Minibinder variants against a tropinone reductase-like protein

Target, a tropinone reductase-like protein from Mesangiospermae: MAVDYGSREERWSLAGATALVTGGSKGIGHAMVEELAGFGARVHTCSRNAAELEECRRRWEEKNLQVTVSVCDVSIRGSREKLMETVRETFNGKLDILVNNAGQLLFKPTAECTAEEYSNLMTTNLESSFHLSQLARPLLIHASIAGGGSIINMSSIGGSIGFAGSVIYAITKGAMNQLTRSLATEWAPDKIRVNGIAPGFVTTDMIKDGLNS

Starting binder, 71 residues: GRLRVILHIMLIVLRFAAEGLPDEFKEGIEALEREANANDEDTSDDEVKKIMKKAEKLMDKIEAEAAKQAQ

Predicted starting complex, target first:
């Protein structure tokens, strides 16, 4: 059984809530978009792949889900700024939920990683989440539902398929965990909740024993 | 995966529902978040459903407390 949607439809509703999900055209980001919209939220999402994103948009429209899209490469500062202006306009200056999901994996021996690859992953996986959180804060403090906004910092598609052990990726994930903890503390007085979710990791004894972030 | 996504959305809804209530409700939500984060994609749907049942029970308590405060 899926969760008993009948018992939760009215009480579990996000009707009236607004959400931004980065990287929503595939993988866990796509699932997050569909589920948030299915709970009743209005969702904006983005990705670099215009064709993939348009296909998603058509499918979401056919399902009568309230989803809007824009093309954005989150590794580019100007693109992040444009994305947030679009979100501000689309949601009339209010944002309830930010999901920082966009990211890239790099499977490569450390000795073969280039400075450019290092910089690209740091910018895409870490700086983008930091900067989008900064840009979203003015919208999140004016969240219209539940007296405050929520940030969810997600790992991108996990390491269970052979991407485990990429050192640059692992560093960005560790830094993301610290970003989550630090913003959760700093923004609690603003009623902005910040949480991390690491779906898609293959469980190890370390993770099961409580060493996960 | 899809069930785990649903669980995390339910946890978001719980935080919204508990706004303004005593800290013990927020602590309960945090405990469920830790349980949810300890599971991985290889964890059975049955384990995810157990956490979802706990979320439902916590929502019952939250709604009861919210109703009491509205009197």
């Amino acid at each position: 059984m899926a969760v008993d949607y009948g018992s939760r439809e009215e009480r579990w509703s996000l009707a009236g809530a607004t959400a931004l999900v980065t990287g929503g055209s595939k993988g866990i980001g796509h699932a997050m978009v569909e589920e948030l919209a299915g709970f009743g939220a209005r969702v904006h999402t983005c990705s670099r792949n215009a064709a993939e994103l348009e296909e998603c948009r058509r499918r979401w429209e056919e399902k009568n889900l309230q989803v809007t899209v824009s093309v954005c490469d989150v590794s580019i500062r100007g693109s992040r700024e444009k994305l947030m202006e679009t979100v501000r306009e689309t949601f009339n200056g209010k944002l309830d939920i930010l999901v920082n999901n966009a990211g890239q994996l790099l499977f490569k021996p450390t000795a073969e990683c280039t400075a450019e690859e290092y910089s690209n992953l740091m910018t895409t996986n870490l700086e983008s989440s930091f900067h989008l959180s900064q840009l979203a804060r003015p919208l999140l403090i004016h969240a219209s539902i539940a007296g405050g906004g929520s940030i969810i910092n997600m790992s991108s598609i996990g390491g269970s398929i052979g991407f485990a052990g990429s050192v640059i990726y692992a560093i960005t994930k560790g830094a993301m965990n610290q970003l989550t903890r630090s913003l959760a503390t700093e923004w609690a007085p603003d009623k902005i909740r910040v949480n991390g979710i690491a779906p898609g990791f293959v469980t190890t004894d370390m993770i099961k024993d409580g060493l996960n972030s | 995966g899809r069930l785990r996504v649903i669980l995390h959305i339910m946890l978001i809804v719980l935080r919204f529902a508990a706004e303004g209530l005593p800290d013990e409700f927020k602590e309960g939500i945090e405990a469920l978040e830790r349980e949810a984060n300890a599971n991985d994609e290889d964890t059975s749907d049955d384990e995810v459903k157990k956490i979802m049942k706990k979320a439902e029970k916590l929502m019952d308590k939250i709604e009861a407390e919210a109703a009491k405060q509205a009197q």

The site centred on a hydrophobic patch of the target that included Ile28, Met32, Leu36, Phe39 and Ile97. Around it lay the target's Glu10–Leu14 and Ile145–Gly148 loops and a strand carrying Arg193 and Asn195. Binder helix 1 lay across the patch, helix 2 faced the strand, and helix 3 met target Arg11 and Trp12.

All structures and outcomes here were computed, and none reflects a measured affinity. Each trial was made from and compared with the reference, the best design up to that point.

1. M59I is expected to reduce affinity. Binder Met59 had rested against target Arg11 and Trp12, whereas the variant could not be placed reliably on the target. A β-branched side chain may have fitted this loop less well than flexible methionine. The starting design remained the reference.

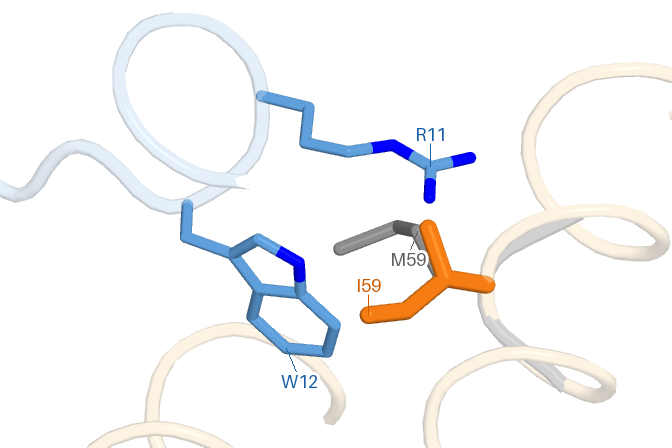
M59I overlaid on the earlier pose, with the old side chain in gray, the new one in orange and target Arg11 and Trp12 in blue. Each close-up shows one of several predicted models, with close polar atoms joined by dashes; only those that persist from model to model count as bonds in the text.

2. The N37S variant is expected to be a weaker binder and was dropped. Asn37, on binder helix 2, had only grazed target Gly196, and the variant gave no dependable binding pose. So slight a contact did not explain the result.

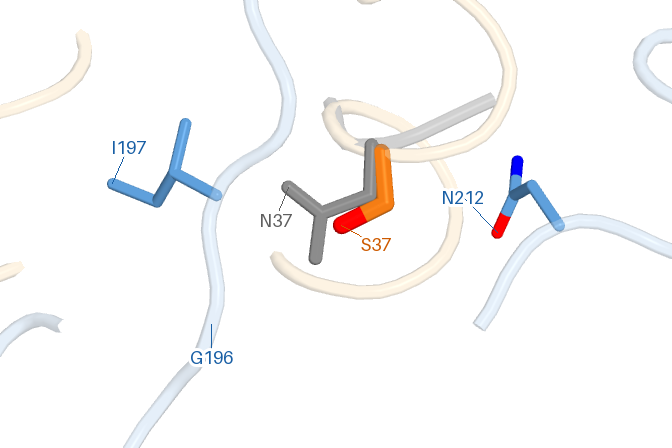
N37S overlaid on the earlier pose, with target Gly196, Ile197 and Asn212.

3. F16Q is expected to reduce affinity and was not kept. Phe16, on binder helix 1, had lain against target Leu14 and Ile145; with glutamine, the binder's placement became uncertain. A polar amide was probably a poor match for these aliphatic neighbours.

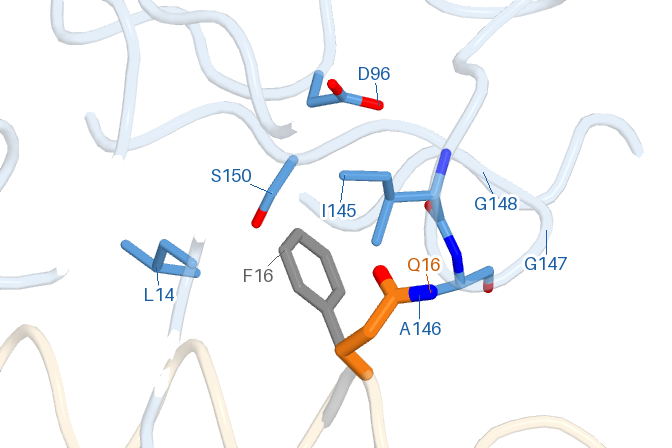
F16Q overlaid on the earlier pose, near target Leu14, Ile145 and Ala146.

4. A17R is expected to enhance affinity greatly. Ala17, on binder helix 1, had made no lasting target contact, while arginine hydrogen-bonded to the backbone of target Arg11. A long hydrogen-bond donor likely anchored the helix to a loop that alanine could not reach. This variant became the reference.

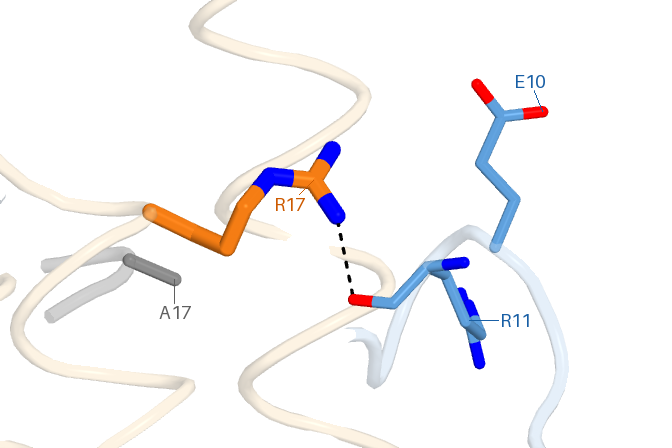
A17R beside target Glu10 and Arg11.

5. With R17W, the design is expected to be a far weaker binder. Tryptophan merely brushed target Arg11 and lost the backbone hydrogen bond, suggesting that bulk could not replace arginine's polar reach. Elsewhere, binder Glu19 gained a hydrogen bond to the backbone of target Gly147, and binder Phe16 left target Ala146. Arginine was retained.

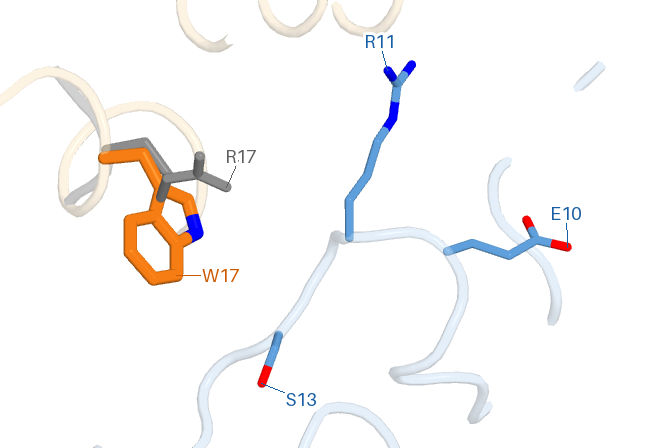
R17W with target Glu10, Arg11 and Ser13.

6. F16M is expected to enhance affinity and was carried forward. Phenylalanine had touched target Leu14, Asp96, Ile145 and Ala146, of which methionine kept only Ile145. Binder Ile9 gained contact with target Leu14, while binder Ile12 lost target Ile152. A slimmer, flexible side chain may have let helix 1 settle better, although the contacts did not establish this.

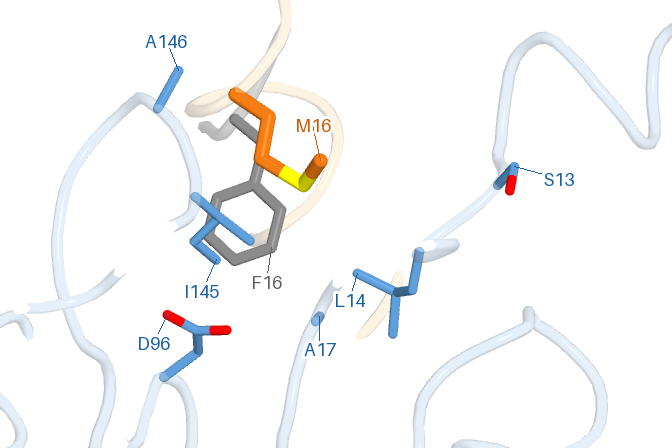
F16M among target Leu14, Asp96, Ile145 and Ala146.

7. I9W+E33W+N37T is expected to reduce affinity sharply, and the reference stood. Binder Trp9 reached target Met32 and Ile152 but lost Leu14. Binder Trp33 replaced a salt bridge to target Arg193 with packing, and binder Thr37 lacked asparagine's hydrogen bond to target Asn195. Crowding in the patch or lost polar pairing could have been responsible, but the mutations were not tested separately.

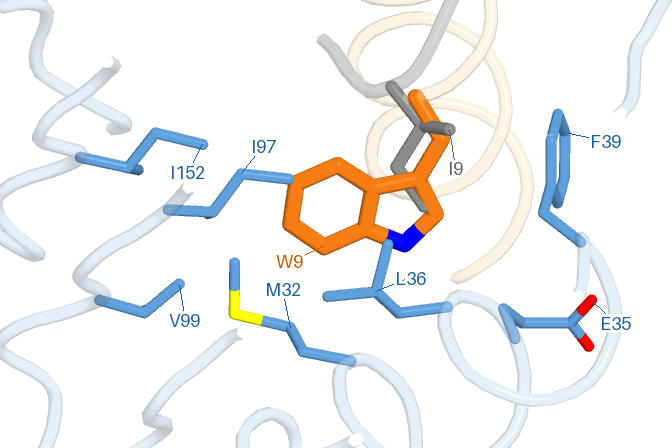
I9W with target Met32, Leu36, Phe39 and Ile152.

8. V13E+D40N+E41F is expected to give a much weaker binder and was set aside. Binder Val13 had sat against target Trp12 and Leu14, and glutamate occupied the same spot while also touching Ser13. Binder loop residues Asn40 and Phe41 both gained packing around target Ala198. Burying a charge at position 13 was a plausible cost, though it was not isolated.

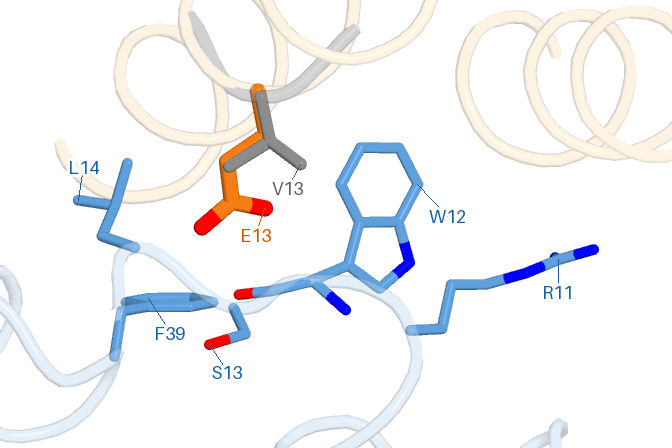
V13E with target Trp12, Ser13, Leu14 and Phe39.

9. E56K is expected to leave affinity about the same. Glu56, on binder helix 3, had formed salt bridges with target Arg8 and Arg11 and a hydrogen bond with Trp12, whereas lysine only skimmed Trp12. Those bonds apparently contributed little net benefit. The reference was unchanged.

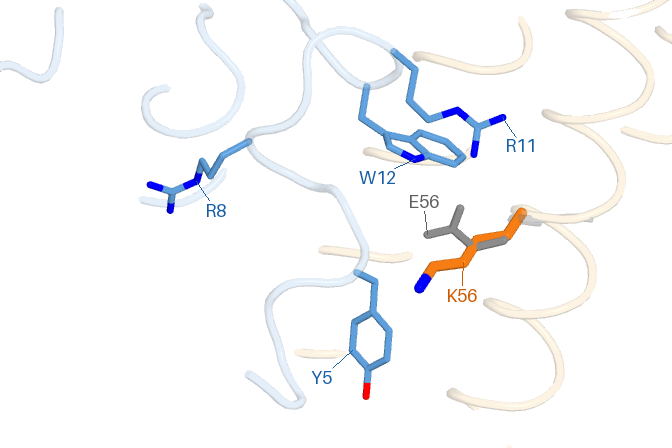
E56K near target Tyr5, Arg8, Arg11 and Trp12.

10. The E41A variant is expected to bind about as well as the reference, which was kept. Binder Glu41 had scarcely reached target Gly200, and alanine made no persistent contact, consistent with a peripheral loop position.

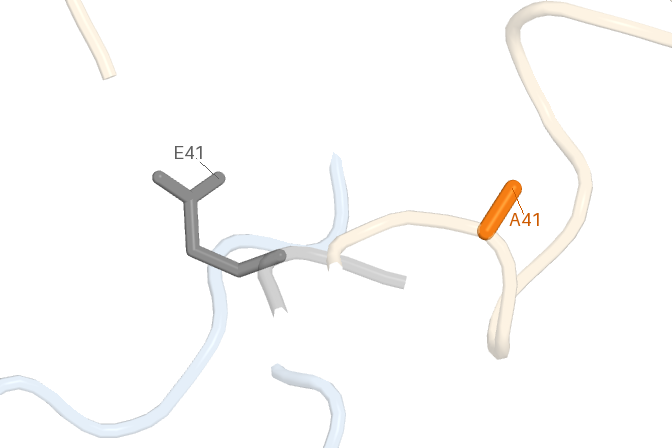
E41A with the old binder overlaid on the new pose and no target residue near enough to draw.

11. E19R is expected to reduce affinity. Both side chains at this binder loop position touched target Ala146, but glutamate's salt bridge to target Lys191 gave way to two neighbouring positive charges. That reversal probably accounted for the loss, and glutamate stayed.

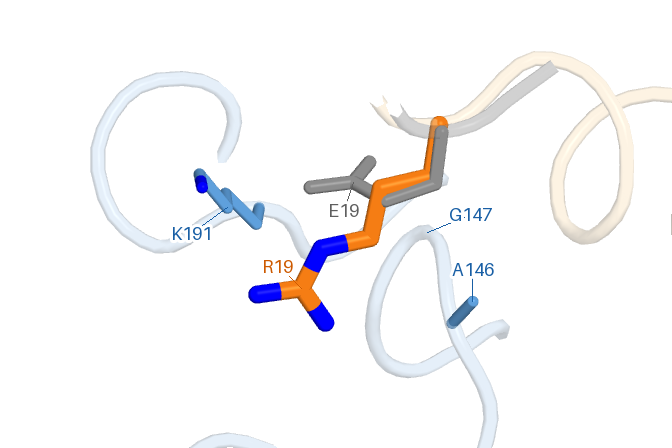
E19R beside target Ala146, Gly147 and Lys191.

12. Little change in affinity is expected from M16R. Arginine exchanged methionine's contact with target Ile145 for one with Ala146, and hydrogen-bonded to the target backbone at Ser13 and Ala15. Length and flexibility, shared by both residues, may have suited this position better than a rigid ring or the shorter glutamine. Methionine remained in the reference.

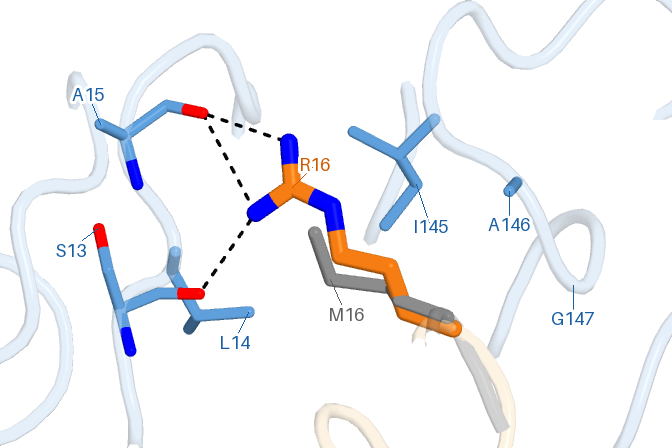
M16R with target Ser13, Ala15, Ile145 and Ala146.

13. M59W is expected to make a weaker binder and was not adopted. Like methionine, tryptophan lay against target Arg11 and Trp12, but binder Glu56 lost its contacts with both. Since trial 9 had tolerated a similar loss, this was perhaps a sign of crowding by the larger ring rather than the cause itself.

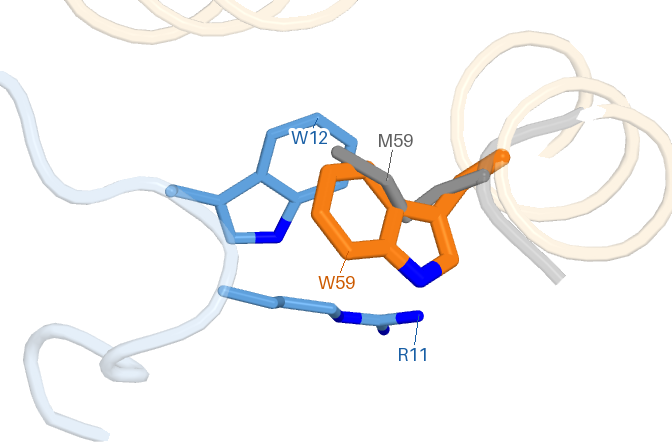
M59W against target Arg11 and Trp12.

14. V13I+R17Q+E19R is expected to reduce affinity, so the reference held. Binder Ile13 added contacts with target Ser13 and Phe39. However, binder Gln17 lost arginine's hydrogen bonds to the target backbone at Glu10, Arg11 and Ser13, and binder Arg19 could not pair with target Lys191. These losses echoed trials 5 and 11, while the effect of V13I alone remained unknown.

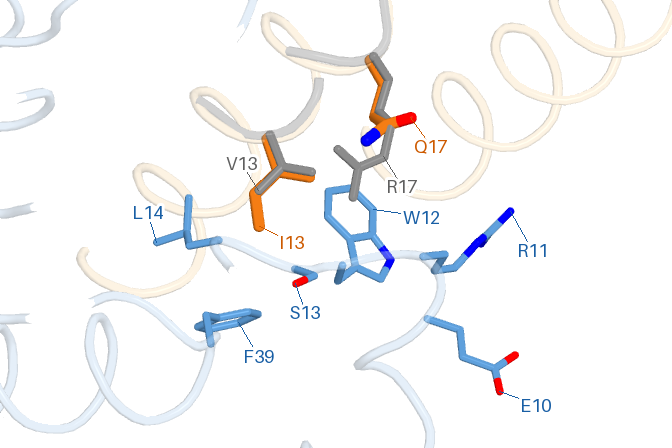
V13I+R17Q with target Glu10 through Leu14 and Phe39.

15. The E30D+M59E+A66M variant is expected to be a weaker binder and was discarded. Binder Asp30 preserved a salt bridge to target Arg193, and binder position 66 stayed off the interface. Binder Glu59 gained a salt bridge to target Arg11 as binder Glu56 lost its own, and binder Arg15 lost a hydrogen bond to target Ser150. No single mutation could be blamed.

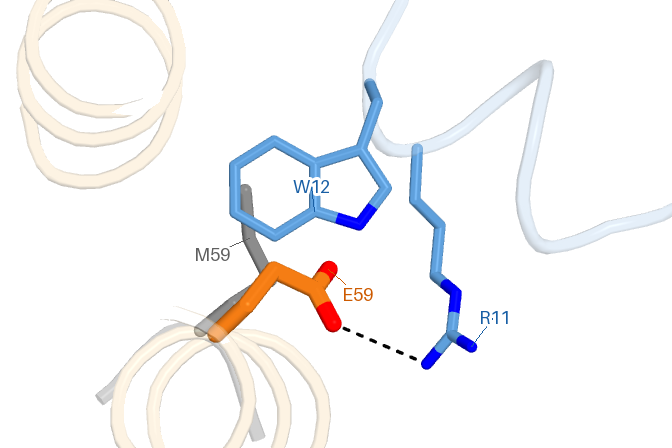
M59E with target Arg11 and Trp12.

16. V5I+R15N+N39L is expected to enhance affinity, and all three were kept. Binder Ile5 added target Ala31 to valine's contacts with Ile28, Met32 and Glu35. Binder Asn15 kept the backbone hydrogen bond to target Gly147, lost the one to Ser150, and hydrogen-bonded to target Arg193 where arginine had brought a like charge. Binder Leu39 made only glancing contact with target Ala198. Fuller packing and relief of repulsion were both plausible contributors, but neither was isolated.

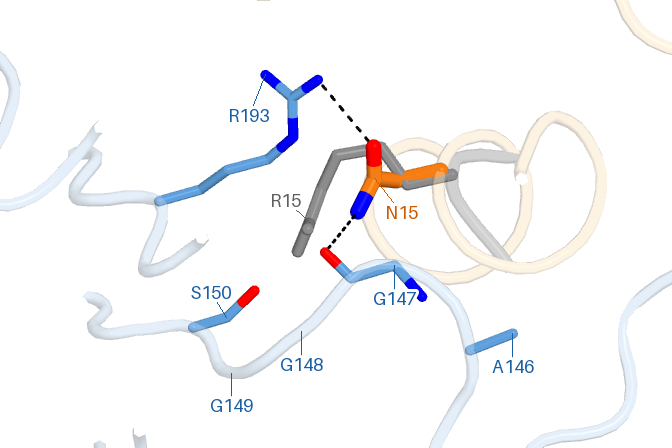
R15N with target Gly147, Ser150 and Arg193.

The best design came from trial 16 and carried V5I+R15N+F16M+A17R+N39L. Its interface was predicted with confidence, and it is expected to be a far stronger binder than the start.

Final sequence: GRLRIILHIMLIVLNMRAEGLPDEFKEGIEALEREANALDEDTSDDEVKKIMKKAEKLMDKIEAEAAKQAQ

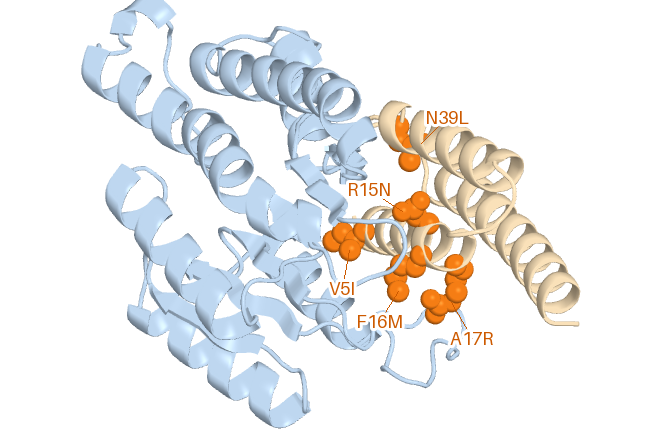
The final complex, with the target in pale blue, the binder in pale orange and the side chains of V5I+R15N+F16M+A17R+N39L as orange spheres.

The predictions favored an aliphatic face on binder helix 1, with Ile5, Ile9, Ile12 and Val13 covering the target's hydrophobic patch and the adjoining Trp12 and Leu14. The clearest single gain came from binder Arg17, a long donor reaching the backbone around target Arg11. Binder position 16 did best with a long, flexible side chain, either methionine or arginine, and position 59 with methionine.

At the rim, the predictions favored an acid at binder position 19 opposite target Lys191. The best design also presented neutral Asn15, acidic Glu33 and Asn37 to the target's Arg193 and Asn195, while binder positions 41 and 56 tolerated the single mutations tried. Binder residues to avoid were glutamine at 16, tryptophan at 17, arginine at 19, serine at 37, and isoleucine or tryptophan at 59. A large ring at 9 or 33 and a charge at 13 were also suspect, though only on the evidence of combined mutations.